# Designing a minibinder for a Flavobacterium Roadblock/LAMTOR2 protein

The target is a Roadblock/LAMTOR2 domain-containing protein from Flavobacterium.

Target sequence: MKKLDLDALIDETGVDSALVFNGDGNLLKSHYLDFDGNIAAMGGVLLTMCKELIEDLKFGNSNEMIIHADKGLFFVRRLDKDEYLALITKNPSKLGLIHLKLQAIS

Starting minibinder sequence: HFEELRRRHRPRIEIPPVLDKRTGEGAIRAQEGVNWLELRFTVDKGREDEAARNLPEAGERVADIYASLLARAELAEEEAAN

Every structure and outcome here is a model's prediction, and none has been checked by experiment.

## The pairing strand and the helices

Binder R40 makes backbone hydrogen bonds with target N63 and E64 and a salt bridge to E64. Binder D44 skims the target's F59–N61 stretch, and binder E57 rests on target L57. R40→F + D44→N + E57→K: keep or toss, binding-wise?

Toss; predicted binding is far worse, and the starting design remains the running best. The model cannot place the variant reliably, so there are no new contacts to show which substitution does the harm.

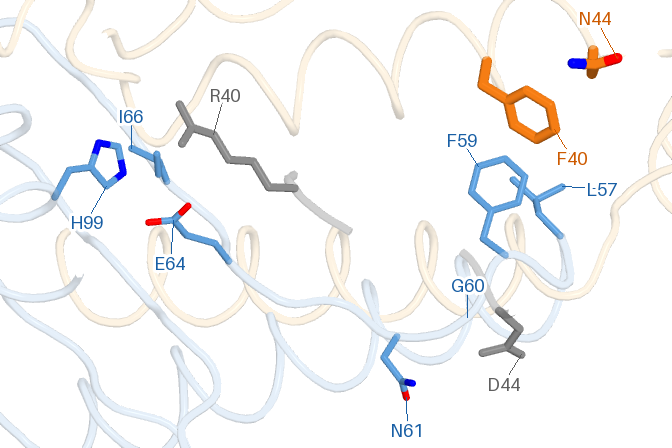
R40→F and D44→N laid onto the earlier pose near target F59, N61 and E64, with old side chains gray, new ones orange and target residues blue. The close-ups each come from a single predicted structure, whose polar contacts are dashed; the discussion ignores those that don't recur across predictions.

Binder A58 sits against target L57 and F59, while binder E14 and R72 make no lasting contact. Could you say whether E14→R + A58→G + R72→G tends to improve or spoil binding?

It is predicted to improve it greatly, and this becomes the running best. G58 only grazes the target, but binder I28, E50 and N54 now meet target F59, K58 and L57, respectively. Some contacts go, including binder R40's salt bridge. Removing the alanine's methyl group may let the surrounding residues settle closer, although this trial does not isolate it.

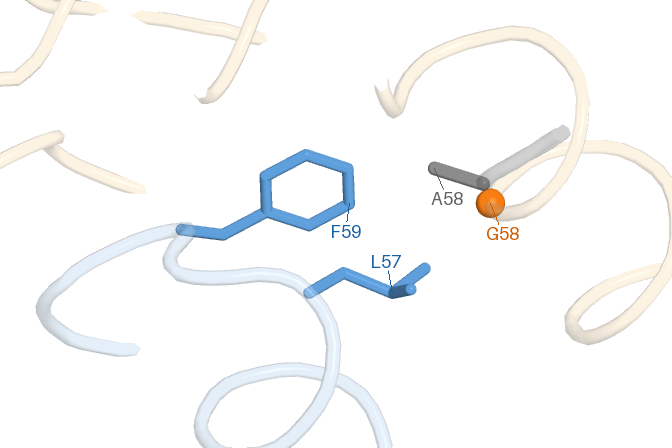
A58→G beside target L57 and F59.

Binder P11, in the first helix, and S68, in the second, have no regular partner on the target. What does P11→E + S68→D do to affinity?

It raises the predicted affinity, and both substitutions are carried forward. Neither new residue engages the target, but binder R40 regains its salt bridge to target E64, and binder L69 reaches target I67. The effect is presumably indirect: replacing proline, which lacks a backbone NH, could steady the first helix.

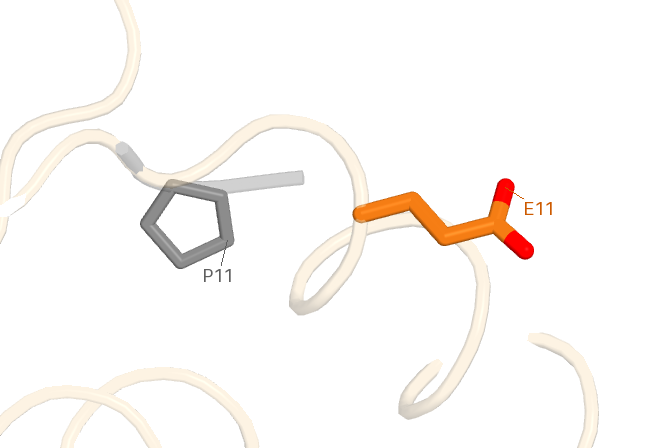
P11→E, with the old binder laid onto the new pose and no target residue near enough to draw.

## The helix face and the flanking loops

Binder V43 touches target F59. Binder R61 lies along target L53 and forms a salt bridge with D56, and binder L69 meets target M42, L46 and I67. Is V43→M + R61→A + L69→K worth making?

Probably not; binding is predicted to fall sharply. A61 still touches target L53 but cannot pair with D56, while M43 and K69 hardly reach the target. Binder R47 also ends up near the like-charged target K58. Lysine seems a poor match for the greasy patch that leucine covered, though any of these changes could contribute.

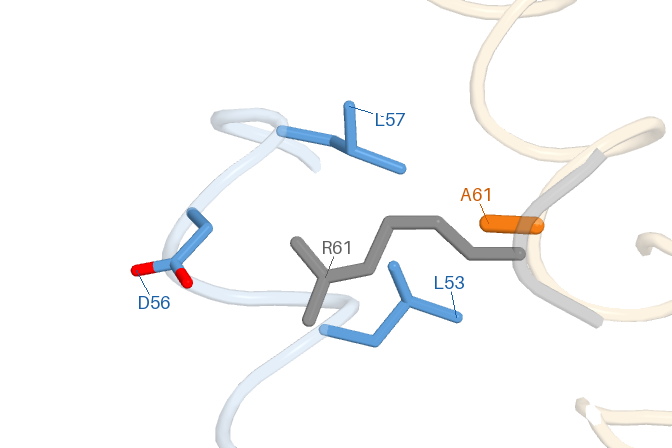
R61→A beside target L53, D56 and L57.

Binder V34 rests on target D70 and hydrogen-bonds through its backbone to H68. Binder N54 touches target L57 and F59 and hydrogen-bonds to the backbone of L57. Will the target be bound less tightly after V34→M + N54→K?

Yes, less tightly, the model predicts, so the running best stands. M34 keeps the backbone bond but leaves target D70. K54 keeps its neighbours but loses the hydrogen bond, and binder E50 parts from target K58. The longer side chains may fit less neatly at both sites.

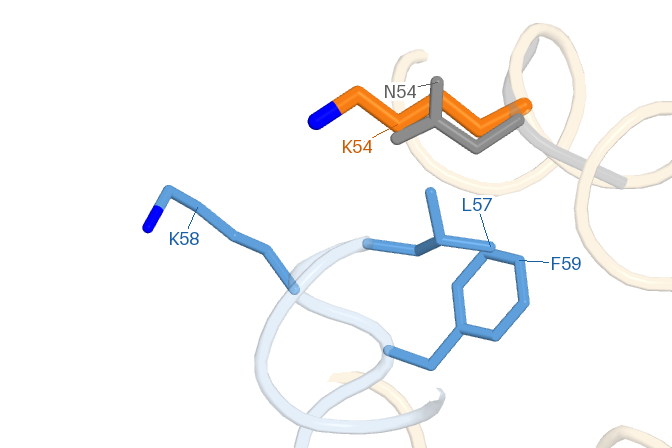
N54→K beside target L57, K58 and F59.

Binder F41 nestles against target I54 and F59, binder V43 also meets F59, and binder R47 brushes target K58. Would you keep or toss F41→I + V43→F + R47→D?

Toss; computed binding is much worse, and no dependable complex emerges. Both 41 and 43 stay hydrophobic, which hints that shape matters around target F59, but the charge reversal at 47 clouds that reading.

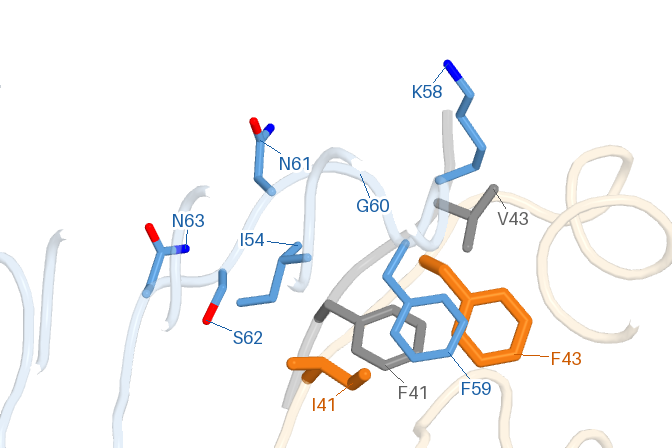
F41→I and V43→F near target I54, K58 and F59.

Binder N35 lightly touches target H68, A69 and D70, as binder G58 does target L53, L57 and F59. Does N35→D + G58→A tend to improve binding or spoil it?

It is predicted to spoil it badly. D35 meets target A69 and hydrogen-bonds to the backbone of D70, but brings acid close to acid. A58 gains no firm contact, and binder I28, V34 and E57 lose their hold on target F59, D70 and L57, respectively. Charge repulsion and the restored methyl group are both plausible causes, the latter agreeing with the earlier gain that included glycine.

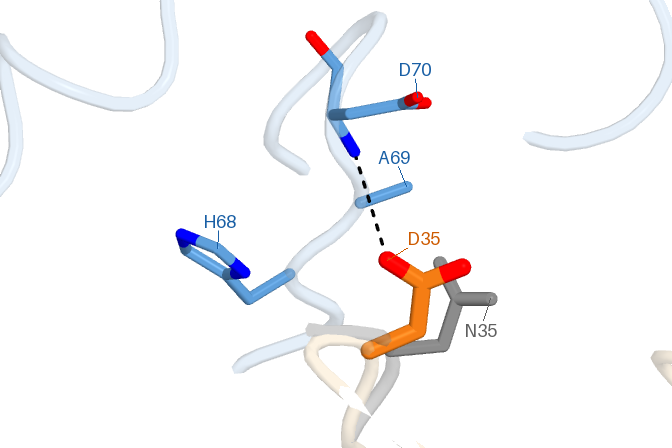
N35→D beside target H68, A69 and D70.

## The strand's side chains and their neighbours

Binder W36 lies against target I66, H68 and L95, with backbone pairing and a further hydrogen bond to H68. Binder Y66 grazes target I67 and H68, and binder H1 has no regular contact. What happens to affinity with H1→P + W36→Y + Y66→L?

Predicted affinity is about unchanged, and the substitutions are not adopted. Y36 keeps target I66, H68 and the backbone pairing, but gives up L95 and the extra hydrogen bond. Binder R40's salt bridge also goes. A smaller aromatic ring apparently does most of tryptophan's job.

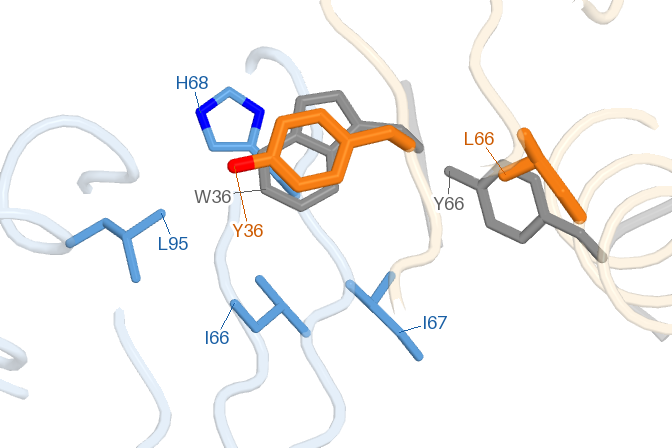
W36→Y and Y66→L near target I66, I67, H68 and L95.

Binder I28 leans on target F59, binder V34 contacts target H68 and D70, and binder V62 just reaches target L53. Is I28→Y + V34→T + V62→I worth it?

Probably not; a large drop in binding is predicted. T34 hydrogen-bonds to target D70 but loses the bond to H68, and Y28 and I62 make only glancing contact. Binder L39, E50 and L55 separate from target M65, K58 and F59, respectively. Extra bulk at 28 and 62 may disturb the wider fit.

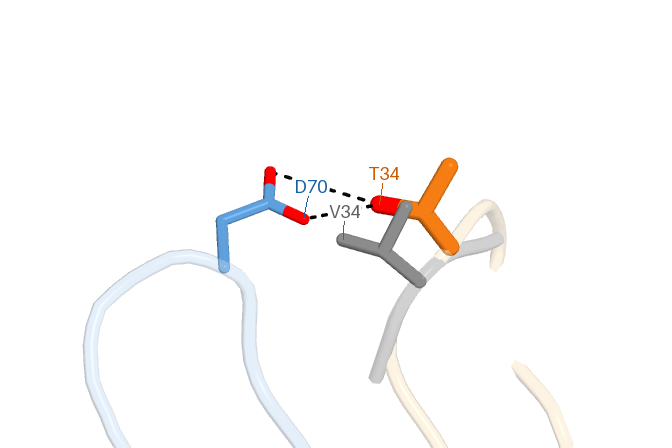
V34→T beside target D70.

Binder R40 pairs with the target's strand, forms its salt bridge to E64 and hydrogen-bonds to H99. Binder L55 touches target F59, and binder R61 holds target L53 and D56. Will binding be looser after R40→V + L55→N + R61→L?

Yes, far looser by prediction, with no trustworthy placement on the target. A polar asparagine in the hydrophobic group around target F59 is one suspect, but its effect cannot be separated from the loss of the arginines.

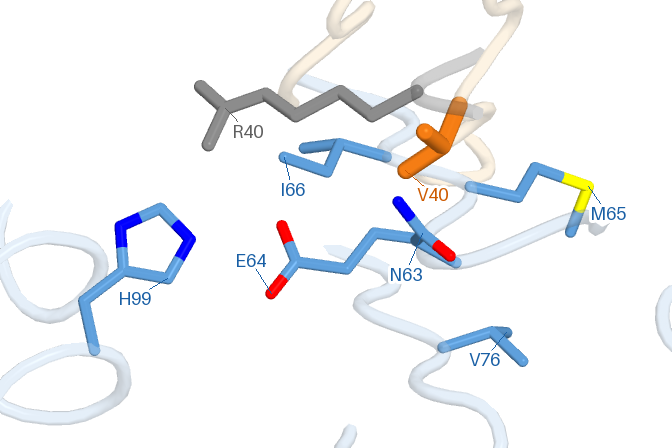
R40→V laid onto the earlier pose, near target N63, E64, I66 and H99.

Binder R47 brushes target K58, binder E57 rests on target L57, and binder Y66 skims target I67 and H68. R47→W + E57→I + Y66→W: keep or toss?

Either, since predicted binding hardly moves; the running best stays. W47, I57 and W66 sit against target K58, L57 and I67, respectively. However, binder L37 and L69 lose target I67, and binder R61 loses its salt bridge. The new hydrophobic contacts may simply offset those that disappear.

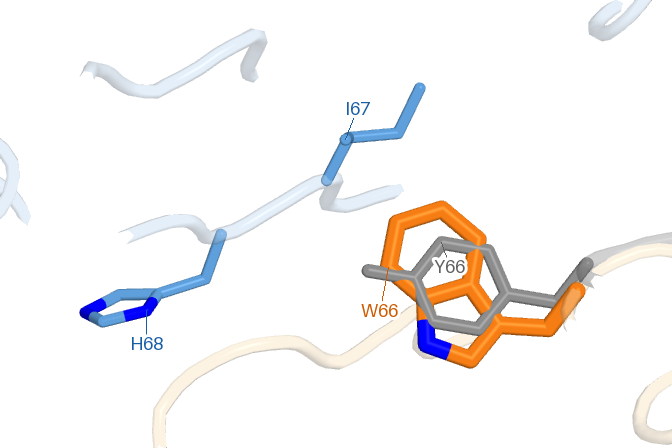
Y66→W beside target I67 and H68.

Binder F41 covers target I54 and F59, while binder N54 touches target L57 and F59 and bonds to the L57 backbone. Would you expect F41→R + N54→H to improve or spoil binding?

It spoils predicted binding severely, leaving the complex uncertain. Burying arginine's charge among hydrophobic residues would be costly, and histidine may not reproduce asparagine's hydrogen bond.

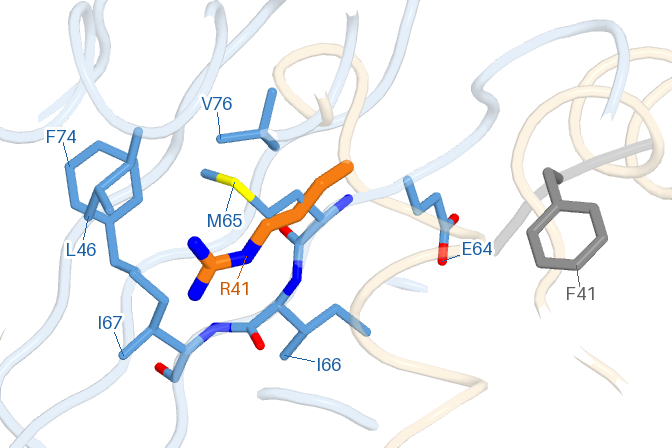
F41→R laid onto the earlier pose, with target L46, M65, I67 and F74 among the residues drawn.

Binder V34 contacts target H68 and D70, binder R40 engages target N63, E64 and H99, and binder L55 meets target F59. Can you tell what V34→I + R40→S + L55→M does to affinity?

It leaves modelled affinity about the same and is not carried forward. I34 and M55 preserve the old contacts. S40 loses the salt bridge but keeps the backbone pairing and hydrogen-bonds to the backbone of target E64. This suggests that strand pairing matters more at binder position 40 than charge does.

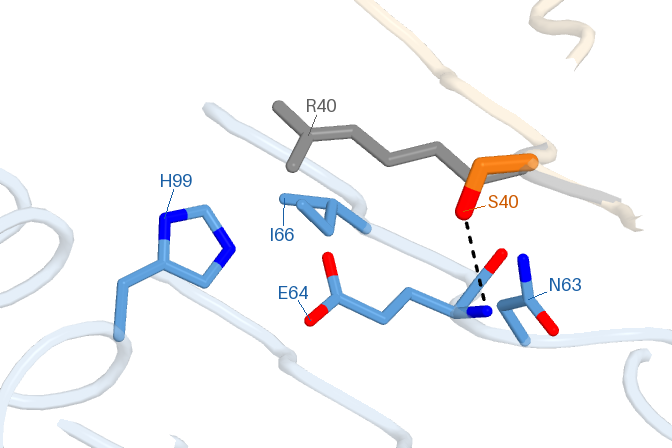
R40→S near target N63, E64, I66 and H99.

## Along the strand pairing

Binder E38 pairs backbone to backbone with target I66, and binder D44 lies at the fringe of target G60 and N61. Is E38→K + D44→Y worthwhile?

Probably not; predicted binding falls steeply, and the model finds no convincing arrangement. The old contacts do not explain this, since lysine could make the same backbone bonds.

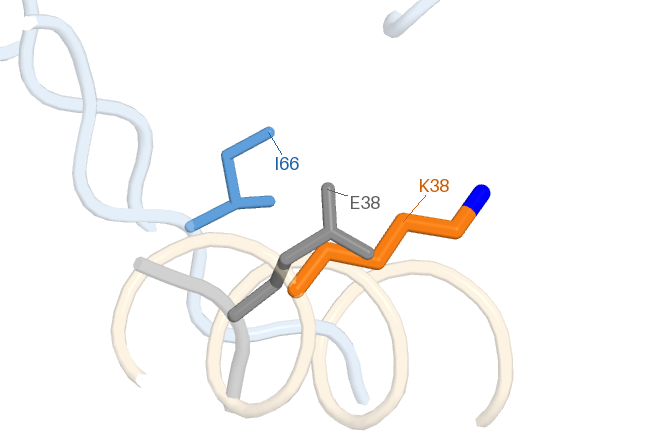
E38→K laid onto the earlier pose, beside target I66.

Binder L39 tucks among target C50, L53 and M65, while binder R47 only skirts target K58. Will the target be held less tightly after L39→R + R47→M?

Yes, much less tightly, according to the model, which cannot settle on a complex. Position 47 accepted tryptophan earlier, so the likelier cause is a charge entering leucine's hydrophobic pocket.

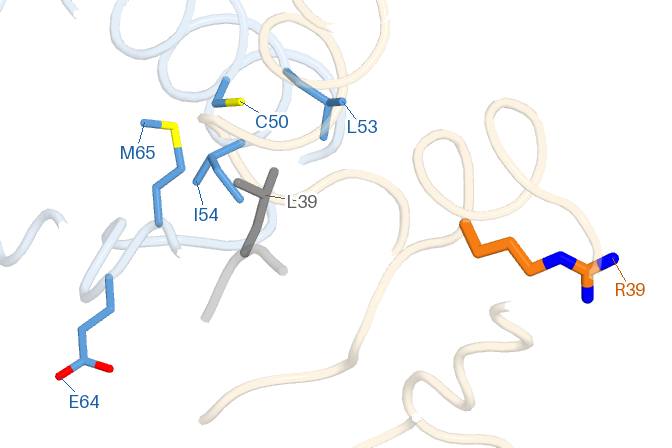
L39→R laid onto the earlier pose, near target C50, L53 and M65.

Binder L39 fills that same pocket, binder N35 grazes target H68 to D70, and binder V62 grazes target L53. Keep or toss N35→K + L39→Y + V62→D?

Toss; expected binding is far weaker, and the binder's position is unresolved. Tyrosine may be too large for the pocket, and aspartate may be poorly hydrated beside target L53, but neither is tested alone.

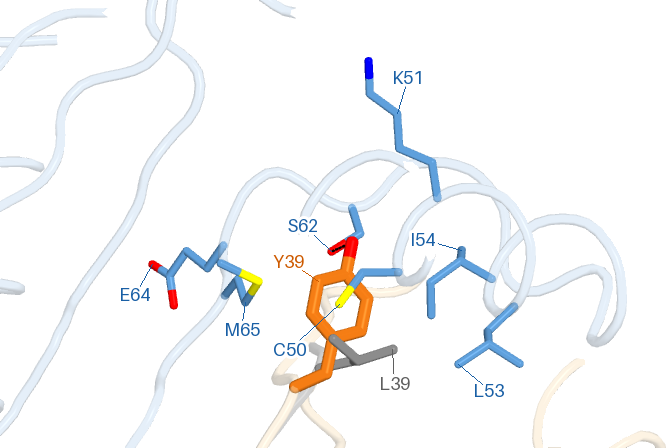
L39→Y near target C50, L53, I54 and M65.

## The binder's helices

Binder H9 and P16 make no lasting target contact, and binder Y66 lightly touches target I67 and H68. Could you say whether H9→Y + P16→R + Y66→L tends to improve or spoil binding?

It is predicted to improve it, giving a new running best. None of the new residues steadily touches the target. Binder R40 loses its salt bridge and binder R47 nears the like-charged target K58, so the contacts do not account for the gain. An effect within the binder's own fold is possible.

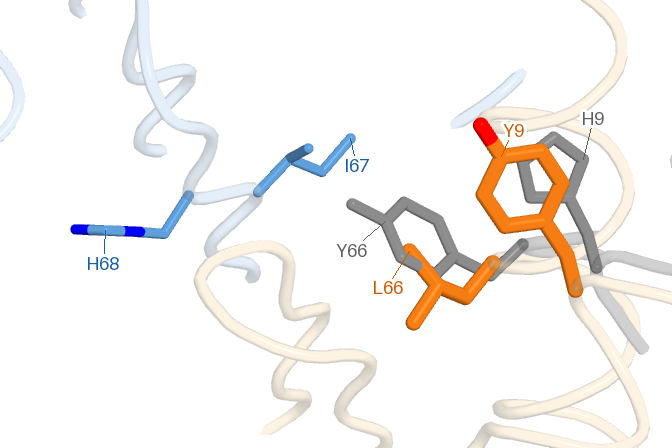
Y66→L and H9→Y, with target I67 and H68.

Binder E57 rests on target L57, and binder I65 on target M49. What does E57→H + I65→R do to affinity?

It greatly lowers predicted affinity, and the running best stands. R65 still meets target M49, but H57 only skims target D56 and L57. Target M65 now touches binder L37 instead of L39. Arginine may sit badly on this hydrophobic face, though the weaker contact at binder position 57 could also matter.

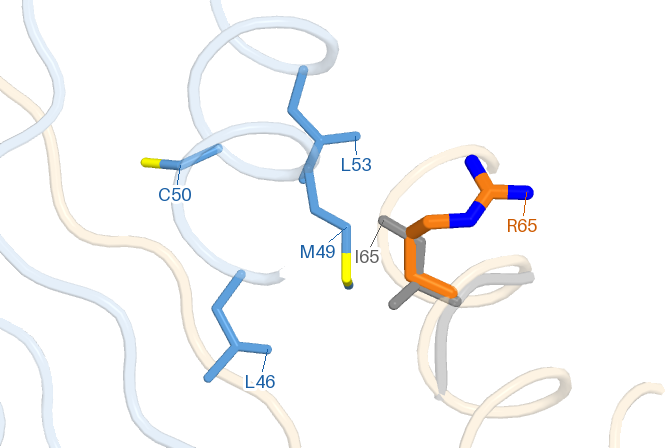
I65→R near target L46, M49, C50 and L53.

## The whole interface

The best design overall carries H9→Y + P11→E + E14→R + P16→R + A58→G + Y66→L + S68→D + R72→G and is predicted to bind far better than the start.

Final sequence: HFEELRRRYRERIRIRPVLDKRTGEGAIRAQEGVNWLELRFTVDKGREDEAARNLPEGGERVADILADLLAGAELAEEEAAN

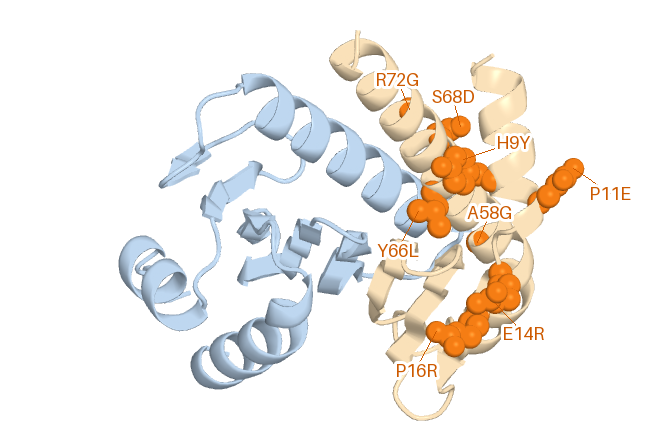
The final complex, with the target pale blue, the binder pale orange and the side chains that differ from the start as orange spheres.

The predictions favor a binder strand that pairs through the backbones of W36, E38, R40 and T42 with the target's N61–H68 stretch. On that strand they favor an aromatic ring at 36, leucine at 39 for target C50, L53 and M65, and phenylalanine at 41 for target I54 and F59. Binder position 40 can do without its salt bridge, and valine or isoleucine suits position 34.

Around target L57 and F59, they favor a close hydrophobic fit from binder I28, V43 and leucine or methionine at 55, with asparagine at 54 and probably glycine at 58. Further along the helix, binder R61, I65 and L69 are best retained to cover target L53, M49 and L46.

They disfavor charges at the binder's hydrophobic positions 39, 41, 62, 65 and 69, added bulk around target F59, and an acid beside target D70. Because every trial combines substitutions, each of these preferences remains an inference.